Mutations in a nanobody against a Neisseria Arm DNA-binding domain-containing protein

The nanobody covered a surface of the Neisseria Arm DNA-binding domain-containing protein where a helix lay beside several strands, and it reached onto the loop beyond that helix. The target sequence may represent a single domain of the protein. All structures and outcomes here are predictions, with no binding measurements behind them.

Target sequence: MKLNERQIKNAIPSEKPFKLNDGKGLYLYINRNGGKLWRFDFSYNGKRKTLSIGKYPTVSLVEARQAAENARCLLVSPPYFYTTICI

Starting nanobody: QVQLQESGGGLVQAGGSLRLSCAVSGSSSRLIKMDWYRQAPGKQRELVASLDFNVLTRYADSVKGRFTITRDNAKNTVYLQMNSLKPEDTAVYYCHAEAVDPDSDDFEKDYWGQGTQVTVSS

Here is the predicted structure of the unmutated complex.
């Protein structure tokens, strides 16, 4: 289920860090101190990996989605071809 | 291993322009973040411009509106267009990259170029 701005703005930190999913591996990580961090999880060759995208609100929801889409493309392409496929 | 090679530095009069290039070579890594840093004599290295995930751009306040970071994906090269140069822009400019290699246990790596000198005279 995709996030909206209301859900992000109303997210309150708790004793344990938690995440709000936007789908396709993108989520907002809410740390105990109230920091809101965009992260992108993916699987590659059976291994789970996480990429950090940036902090909300410096990185907006729209920008985080664009970054996640570009990350998905870059990660599946050969290094030397990723520039032509992910334009 | 990724290799970064800067070029395009030099001496320029105040108010002038330069375009720095950072050519990227090497095998297998996916570059997710590309940045330009600079370091003036006796000062700490500072971020000038960043291009993250080919879409997120950020600029230091001191260069906003004057400098532009771009990437030519076909040439695997990142540029810094520097307009309206001031003497205070005099520094060594460094290209920096963050790369991922999903096939490696050492998943994320940083790379630095050797730097290129920019000198802006009055």
């Amino acid at each position: 289920m995709k996030l909206n701005e209301r859900q992000i703005k109303n997210a309150i930190p708790s004793e344990k860090p938690f995440k709000l999913n936007d789908g396709k591996g993108l989520y907002l990580y809410i740390n105990r101190n109230g920091g809101k961090l965009w992260r992108f999880d993916f699987s590659y060759n059976g291994k789970r990996k996480t990429l950090s995208i940036g902090k909300y609100p410096t990185v907006s929801l729209v920008e985080a989605r664009q970054a996640a889409e570009n990350a998905r493309c870059l990660l599946v392409s050969p290094p030397y071809f990723y520039t032509t496929i992910c334009i | 291993q990724v290799q970064l090679q800067e070029s395009g530095g030099g001496l320029v009069q105040a108010g002038g322009s330069l375009r720095l290039s950072c050519a990227v070579s090497g095998s297998s890594s996916r570059l997710i973040k590309m940045d330009w840093y600079r370091q003036a004599p006796g000062k700490q290295r500072e971020l000038v411009a960043s291009l993250d995930f080919n879409v997120l751009t950020r600029y230091a306040d001191s260069v906003k509106g004057r400098f532009t970071i771009t990437r030519d994906n076909a040439k695997n090269t990142v540029y810094l267009q520097m307009n309206s140069l001031k003497p205070e822009d005099t520094a060594v400019y460094y290209c920096h990259a963050e790369a991922v290699d999903p096939d490696s246990d050492d998943f994320e790596k940083d790379y630095w170029g050797q730097g290129t000198q920019v000198t802006v005279s009055s």

Residues are numbered sequentially along each chain, without an antibody numbering scheme. At the start, the binder's CDR2 loop lay along the target helix from Glu63 to Ala71. CDR1 met the end of that helix and the loop containing target Pro79, while CDR3 covered the strands bearing target Phe42, Tyr44, Lys47 and Lys49. Each variant was built on the running best and compared with it.

Ser28→Ile/Val55→Ser/Arg58→Val ranked far worse than the starting design. In CDR1, Ser28 had rested against target Pro79. In CDR2, Val55 had covered target Gln66 and Ala67, while Arg58 had hydrogen-bonded to the backbone of target Thr58 and formed a salt bridge with Glu63. The variant could not be placed reliably. Valine cannot replace those polar interactions, although their loss was not tested alone.

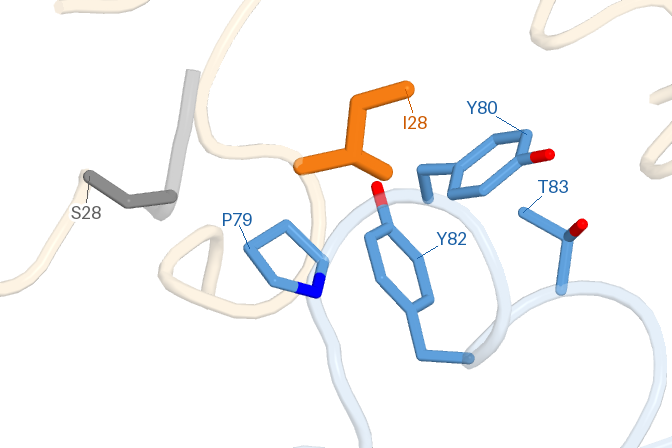
Ser28→Ile laid onto the earlier pose near target Pro79, Tyr80 and Tyr82, with the old side chain gray, the new one orange and target residues blue. In every panel, a dashed line is a polar contact in that particular model; the description keeps to bonds found in a majority of the models.

Leu31→Ile/Leu56→Gln/Glu108→Asp was predicted to be severely damaging and left the binding geometry uncertain. Binder Leu31 in CDR1 and Glu108 in CDR3 had only grazed the target, whereas Leu56 in CDR2 had nestled against target Val59, Glu63 and Ala67. A polar amide may have suited that partly hydrophobic patch poorly.

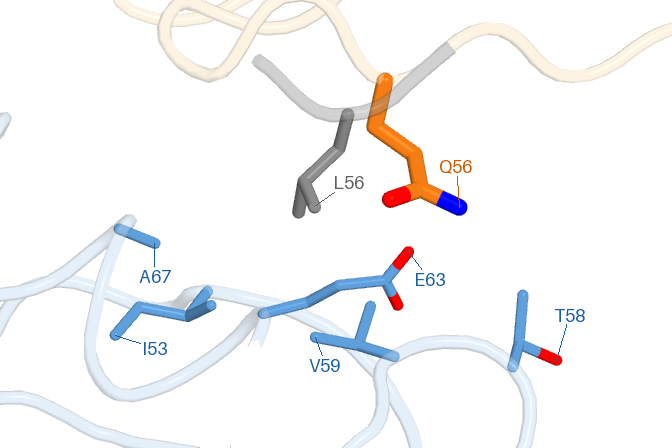
Leu56→Gln beside target Ile53, Val59, Glu63 and Ala67.

Arg30→Tyr/Leu31→Ser/Lys33→Ile, all in CDR1, was far inferior by the score. Binder Arg30 had donated hydrogen bonds to the target backbone at Leu74 and Ser77, and binder Lys33 had done so at Ser52. No dependable arrangement emerged for the variant. Exposed carbonyls at the end of a helix generally suit arginine, so its removal plausibly contributed.

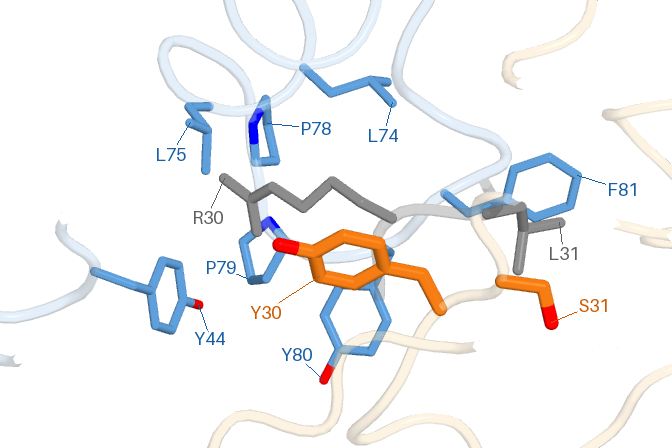
Arg30→Tyr/Leu31→Ser near target Leu74, Leu75 and Pro79.

Ser29→Ile/Phe53→Asn/Ser104→Arg ranked far worse, leaving the starting design as the running best. The serines, in CDR1 and CDR3, had been peripheral, but Phe53 in CDR2 had bridged target Ile53 on a strand and Ala67 and Ala71 on the helix. Asparagine probably offered too little nonpolar surface there, though the modelled complex was too uncertain to confirm this.

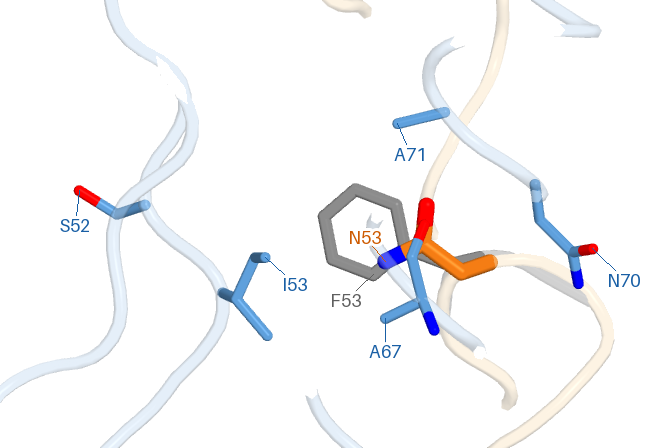
Phe53→Asn laid onto the earlier pose, with target Ile53, Ala67, Asn70 and Ala71.

Asp52→Met/Pro102→Leu/Phe107→Trp was predicted to be advantageous and became the running best. In CDR2, Met52 reached target Ile53, where aspartate had made no lasting contact. In CDR3, Leu102 kept proline's contact with target Tyr44 and added Phe42 and Leu75, while Trp107 retained target Phe42, Lys49 and Leu51 and added Thr50. Binder Asp103 switched its hydrogen bond from target Asn45 to Tyr44, and binder Lys33 lost its bond to the target backbone. Broader hydrophobic coverage probably outweighed that loss, but the credit belonged to the three mutations as a set.

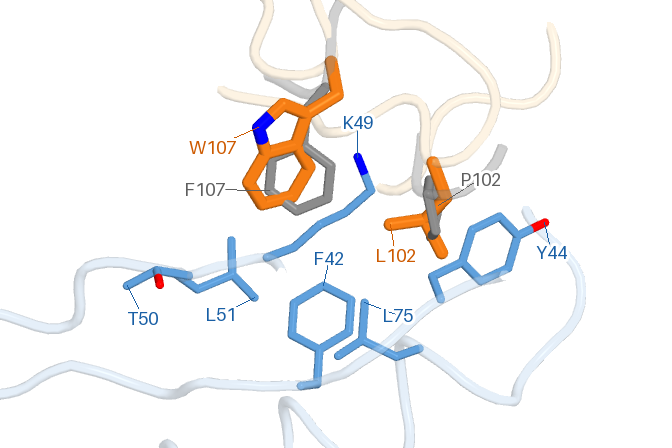
Pro102→Leu/Phe107→Trp with target Phe42, Tyr44, Lys49, Thr50 and Leu75.

Ser28→Trp/Met52→Asp/Val100→Phe ranked worse than this new running best. Phe100 in CDR3 settled against target Leu51 and Leu75, where valine had only brushed Leu51. However, binder Trp28 found no stable partner, the return to Asp52 gave up target Ile53, and binder Asp103 no longer lay against target Tyr44. The added aromatic contact apparently did not compensate.

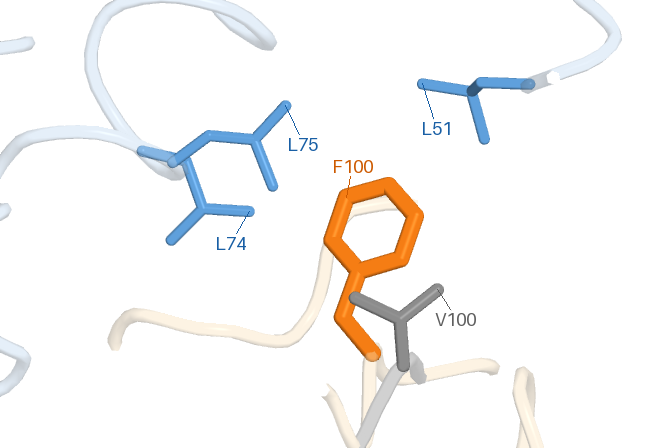
Val100→Phe beside target Leu51, Leu74 and Leu75.

Ser28→Phe alone was predicted to be tolerated, ranking about the same, and was not carried forward. This CDR1 position exchanged target Pro79 for Tyr80. Elsewhere, binder Asn76 gained a hydrogen bond to target Thr83, and binder Leu102 reached target Lys49. These extra contacts brought no evident benefit.

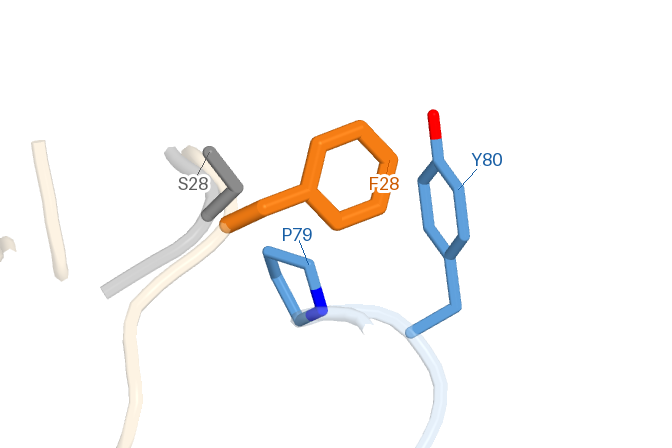
Ser28→Phe with target Pro79 and Tyr80.

Phe53→Leu was superior by the score and was kept. The smaller CDR2 side chain gave up target Leu51 and Ile53 but stayed against Ala67 and Ala71. It also fitted against target Asn70 while preserving the backbone hydrogen bond to that residue. Binder Leu102 gained target Lys49, binder Trp107 lost Leu51, and binder Arg30 traded its bond to Ser77 for contact with Tyr82. This isolated mutation suggested that a close fit to the helix mattered more here than reach toward the strand.

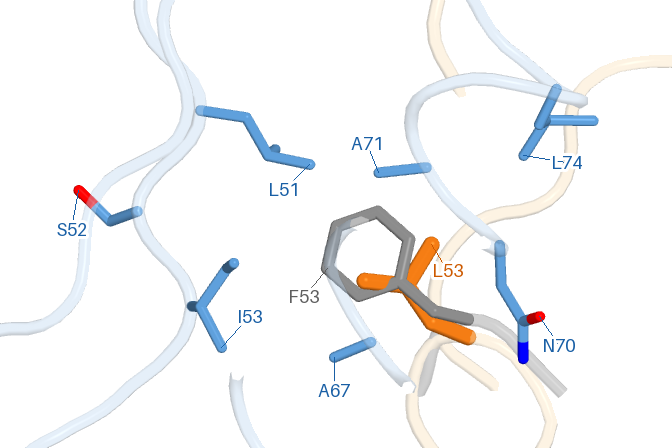
Phe53→Leu among target Leu51, Ile53, Ala67, Asn70 and Ala71.

Ile32→Met/Leu53→Ile/Val100→Ile, with a mutation in each CDR, was predicted to destabilize the complex greatly. Binder Met32 still met target Leu74, binder Ile53 kept leucine's helix partners, and Ile100 remained marginal. Yet the nanobody shifted, rearranging its Arg30 contacts and separating its Met52 from target Ile53. Branching close to the backbone at binder position 53 may have altered the fit, but the local contacts did not explain so large a decline.

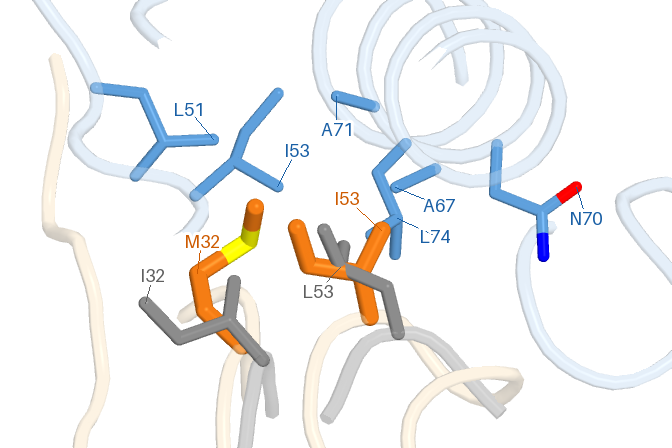
Ile32→Met/Leu53→Ile near target Ala67, Asn70, Ala71 and Leu74.

With Trp107→Asn, the design ranked worse. The CDR3 indole had spread across target Phe42, Lys49 and Thr50, whereas asparagine offered only a hydrogen bond to Lys49. In CDR2, Met52 and Leu53 also lost some packing. A large ring can cover both an aromatic neighbour and the hydrocarbon stem of lysine, and a polar bond seemed an inadequate substitute.

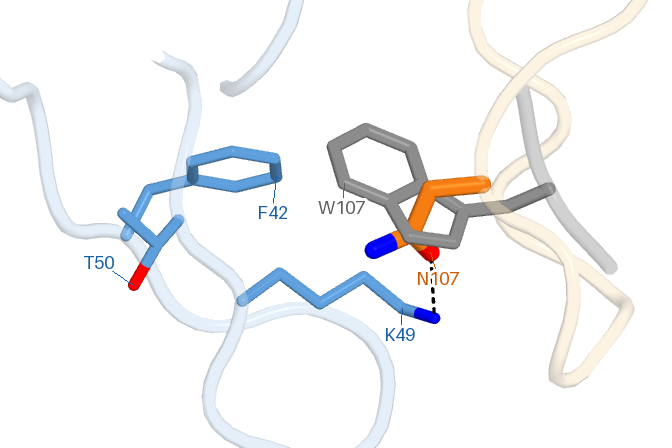
Trp107→Asn beside target Phe42, Lys49 and Thr50.

Leu31→Asp/Leu53→Trp/Leu56→Arg was predicted to be highly damaging, and no trustworthy placement was found. Binder Leu31 had merely skimmed target Leu74, but both CDR2 leucines had sat against the helix around target Ala67. Tryptophan may have crowded that surface, and arginine may have fitted poorly despite the nearby target Glu63. Their effects could not be separated from that of the new CDR1 charge.

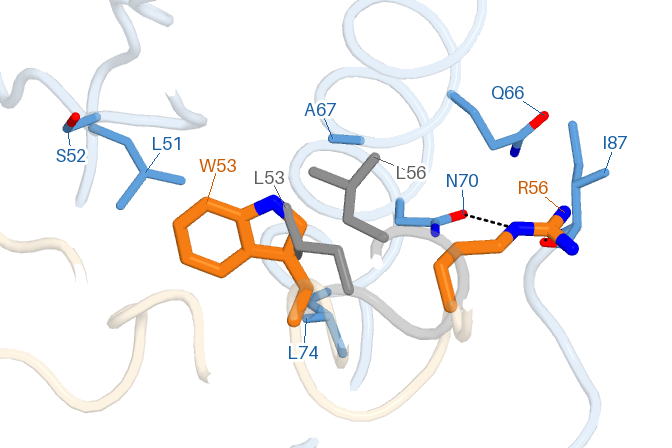
Leu53→Trp/Leu56→Arg with target Gln66, Ala67, Asn70 and Leu74.

Asp110→His left the ranking essentially unchanged and was not retained. Neither side chain at this CDR3 position engaged the target consistently, which probably explained the tolerance. Binder Arg30 exchanged a hydrogen bond for packing at target Leu75, and binder Met52 lost target Ile53, with little net effect.

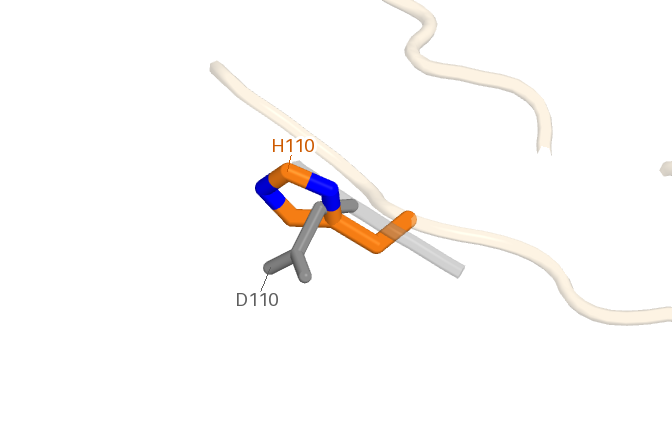
Asp110→His, with no target residue close enough to be drawn.

Arg30→Lys/Ile32→Pro/Val55→Ile was inferior by the score. In CDR1, Lys30 kept the hydrogen bond to the backbone of target Leu74 but lacked arginine's bond to Leu75 and its contact with Tyr82. Binder Pro32 still touched target Leu74, while Ile55 in CDR2 retained target Ala67 and lost Gln66. Lysine probably bridged neighbouring carbonyls less well than arginine's broad guanidinium group, although proline could also have strained the loop.

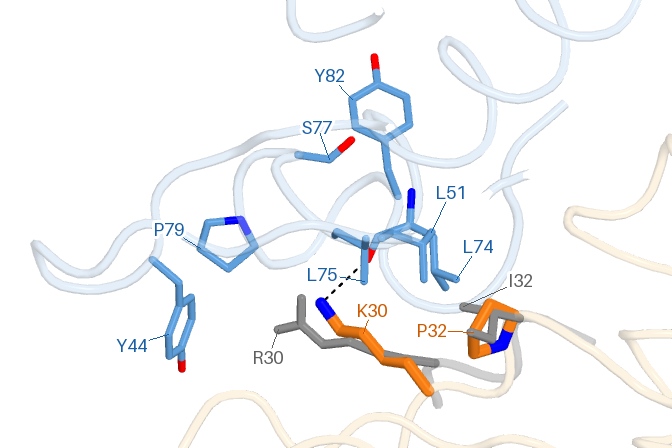
Arg30→Lys/Ile32→Pro near target Leu74, Leu75, Ser77 and Tyr82.

Leu56→Phe on its own ranked far worse. The CDR2 ring kept target Val59 and Ala67 and reached Ile53, but lost Glu63. Packing also disappeared between binder Ile32 and target Leu74, and between binder Leu53 and target Asn70. The larger, flat side chain seemed to unseat other parts of the interface, suggesting that this site required the shape of leucine as well as its hydrophobicity.

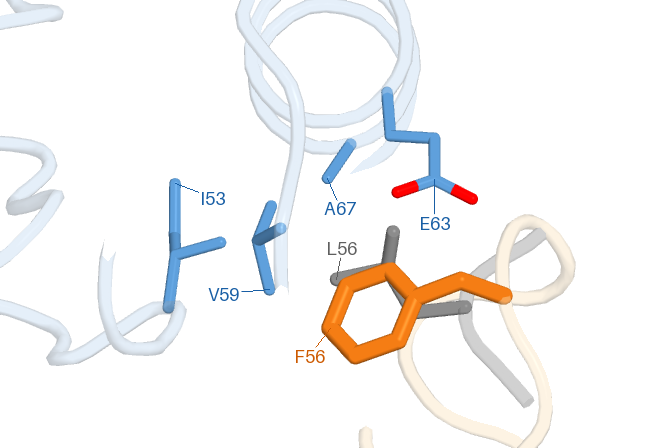
Leu56→Phe among target Ile53, Val59, Glu63 and Ala67.

Ser29→Val/Leu31→Phe/Trp107→Glu was predicted to destabilize the complex severely, with no reliable binding orientation. The original CDR1 residues had made only glancing contacts. Glutamate removed the CDR3 ring covering target Phe42, Lys49 and Thr50, and any attraction to Lys49 was apparently insufficient. This agreed with Trp107→Asn, though the CDR1 mutations may have added to the cost.

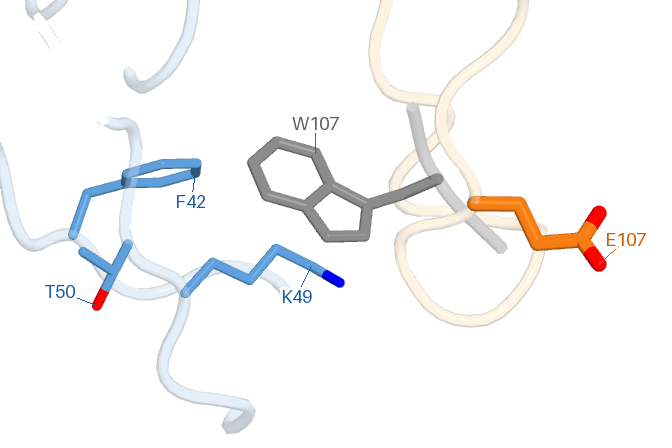
Trp107→Glu laid onto the earlier pose, with target Phe42, Lys49 and Thr50.

Ser28→Gly/Glu98→Phe/Ser104→Leu ranked better and was carried forward. Position 28 in CDR1 had no persistent contact in either the running best or the variant. In CDR3, Phe98 brushed target Leu51 where glutamate had lacked a partner, and Leu104, like serine, only grazed target Lys49. Binder Ile32 lost target Leu74. These contacts did not explain the gain, which might have reflected a changed loop conformation or the removal of a charge near a hydrophobic surface.

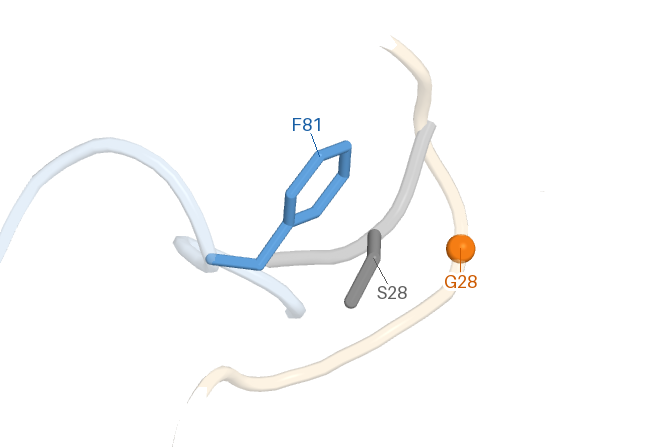
Ser28→Gly near target Phe81, with the old binder laid onto the new pose.

That variant was the best overall and ranked far better than the start, with a confidently predicted interface. It carried Ser28→Gly/Asp52→Met/Phe53→Leu/Glu98→Phe/Pro102→Leu/Ser104→Leu/Phe107→Trp.

Final nanobody: QVQLQESGGGLVQAGGSLRLSCAVSGSGSRLIKMDWYRQAPGKQRELVASLMLNVLTRYADSVKGRFTITRDNAKNTVYLQMNSLKPEDTAVYYCHAFAVDLDLDDWEKDYWGQGTQVTVSS

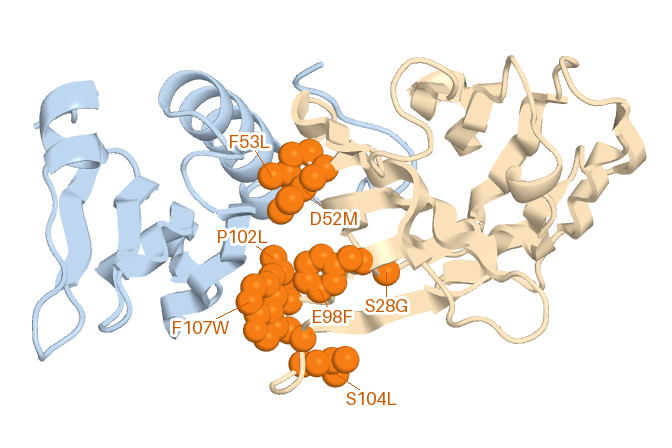
The whole final complex, with the target pale blue, the binder pale orange and side chains that differ from the start as orange spheres.

Along the target helix, the predictions favored medium-sized aliphatic side chains in CDR2. Binder Leu53 covered target Ala67, Asn70 and Ala71, binder Val55 lay over Gln66 and Ala67, and binder Leu56 met Val59, Glu63 and Ala67. Leucine outranked phenylalanine in isolated comparisons at both 53 and 56. Over the strands, they favored broad hydrophobic coverage, with binder Trp107 across target Phe42, Lys49 and Thr50. Binder Leu102 against target Phe42 and Tyr44, and binder Met52 against target Ile53, fitted this pattern, though neither was tested alone.

The favored design also retained polar anchors: binder Arg30 at the target backbone around the helix end, binder Asp103 bonded to target Tyr44, and binder Asp105 paired with target Lys47. Those two aspartates were never varied. Gly28, Phe98 and Leu104 were supported only as a group. The predictions argued most directly against phenylalanine at binder position 56 and a small polar residue at 107. Combined mutations also cautioned against polar or charged residues at 53 and 56, isoleucine or tryptophan at 53, and replacing Arg30.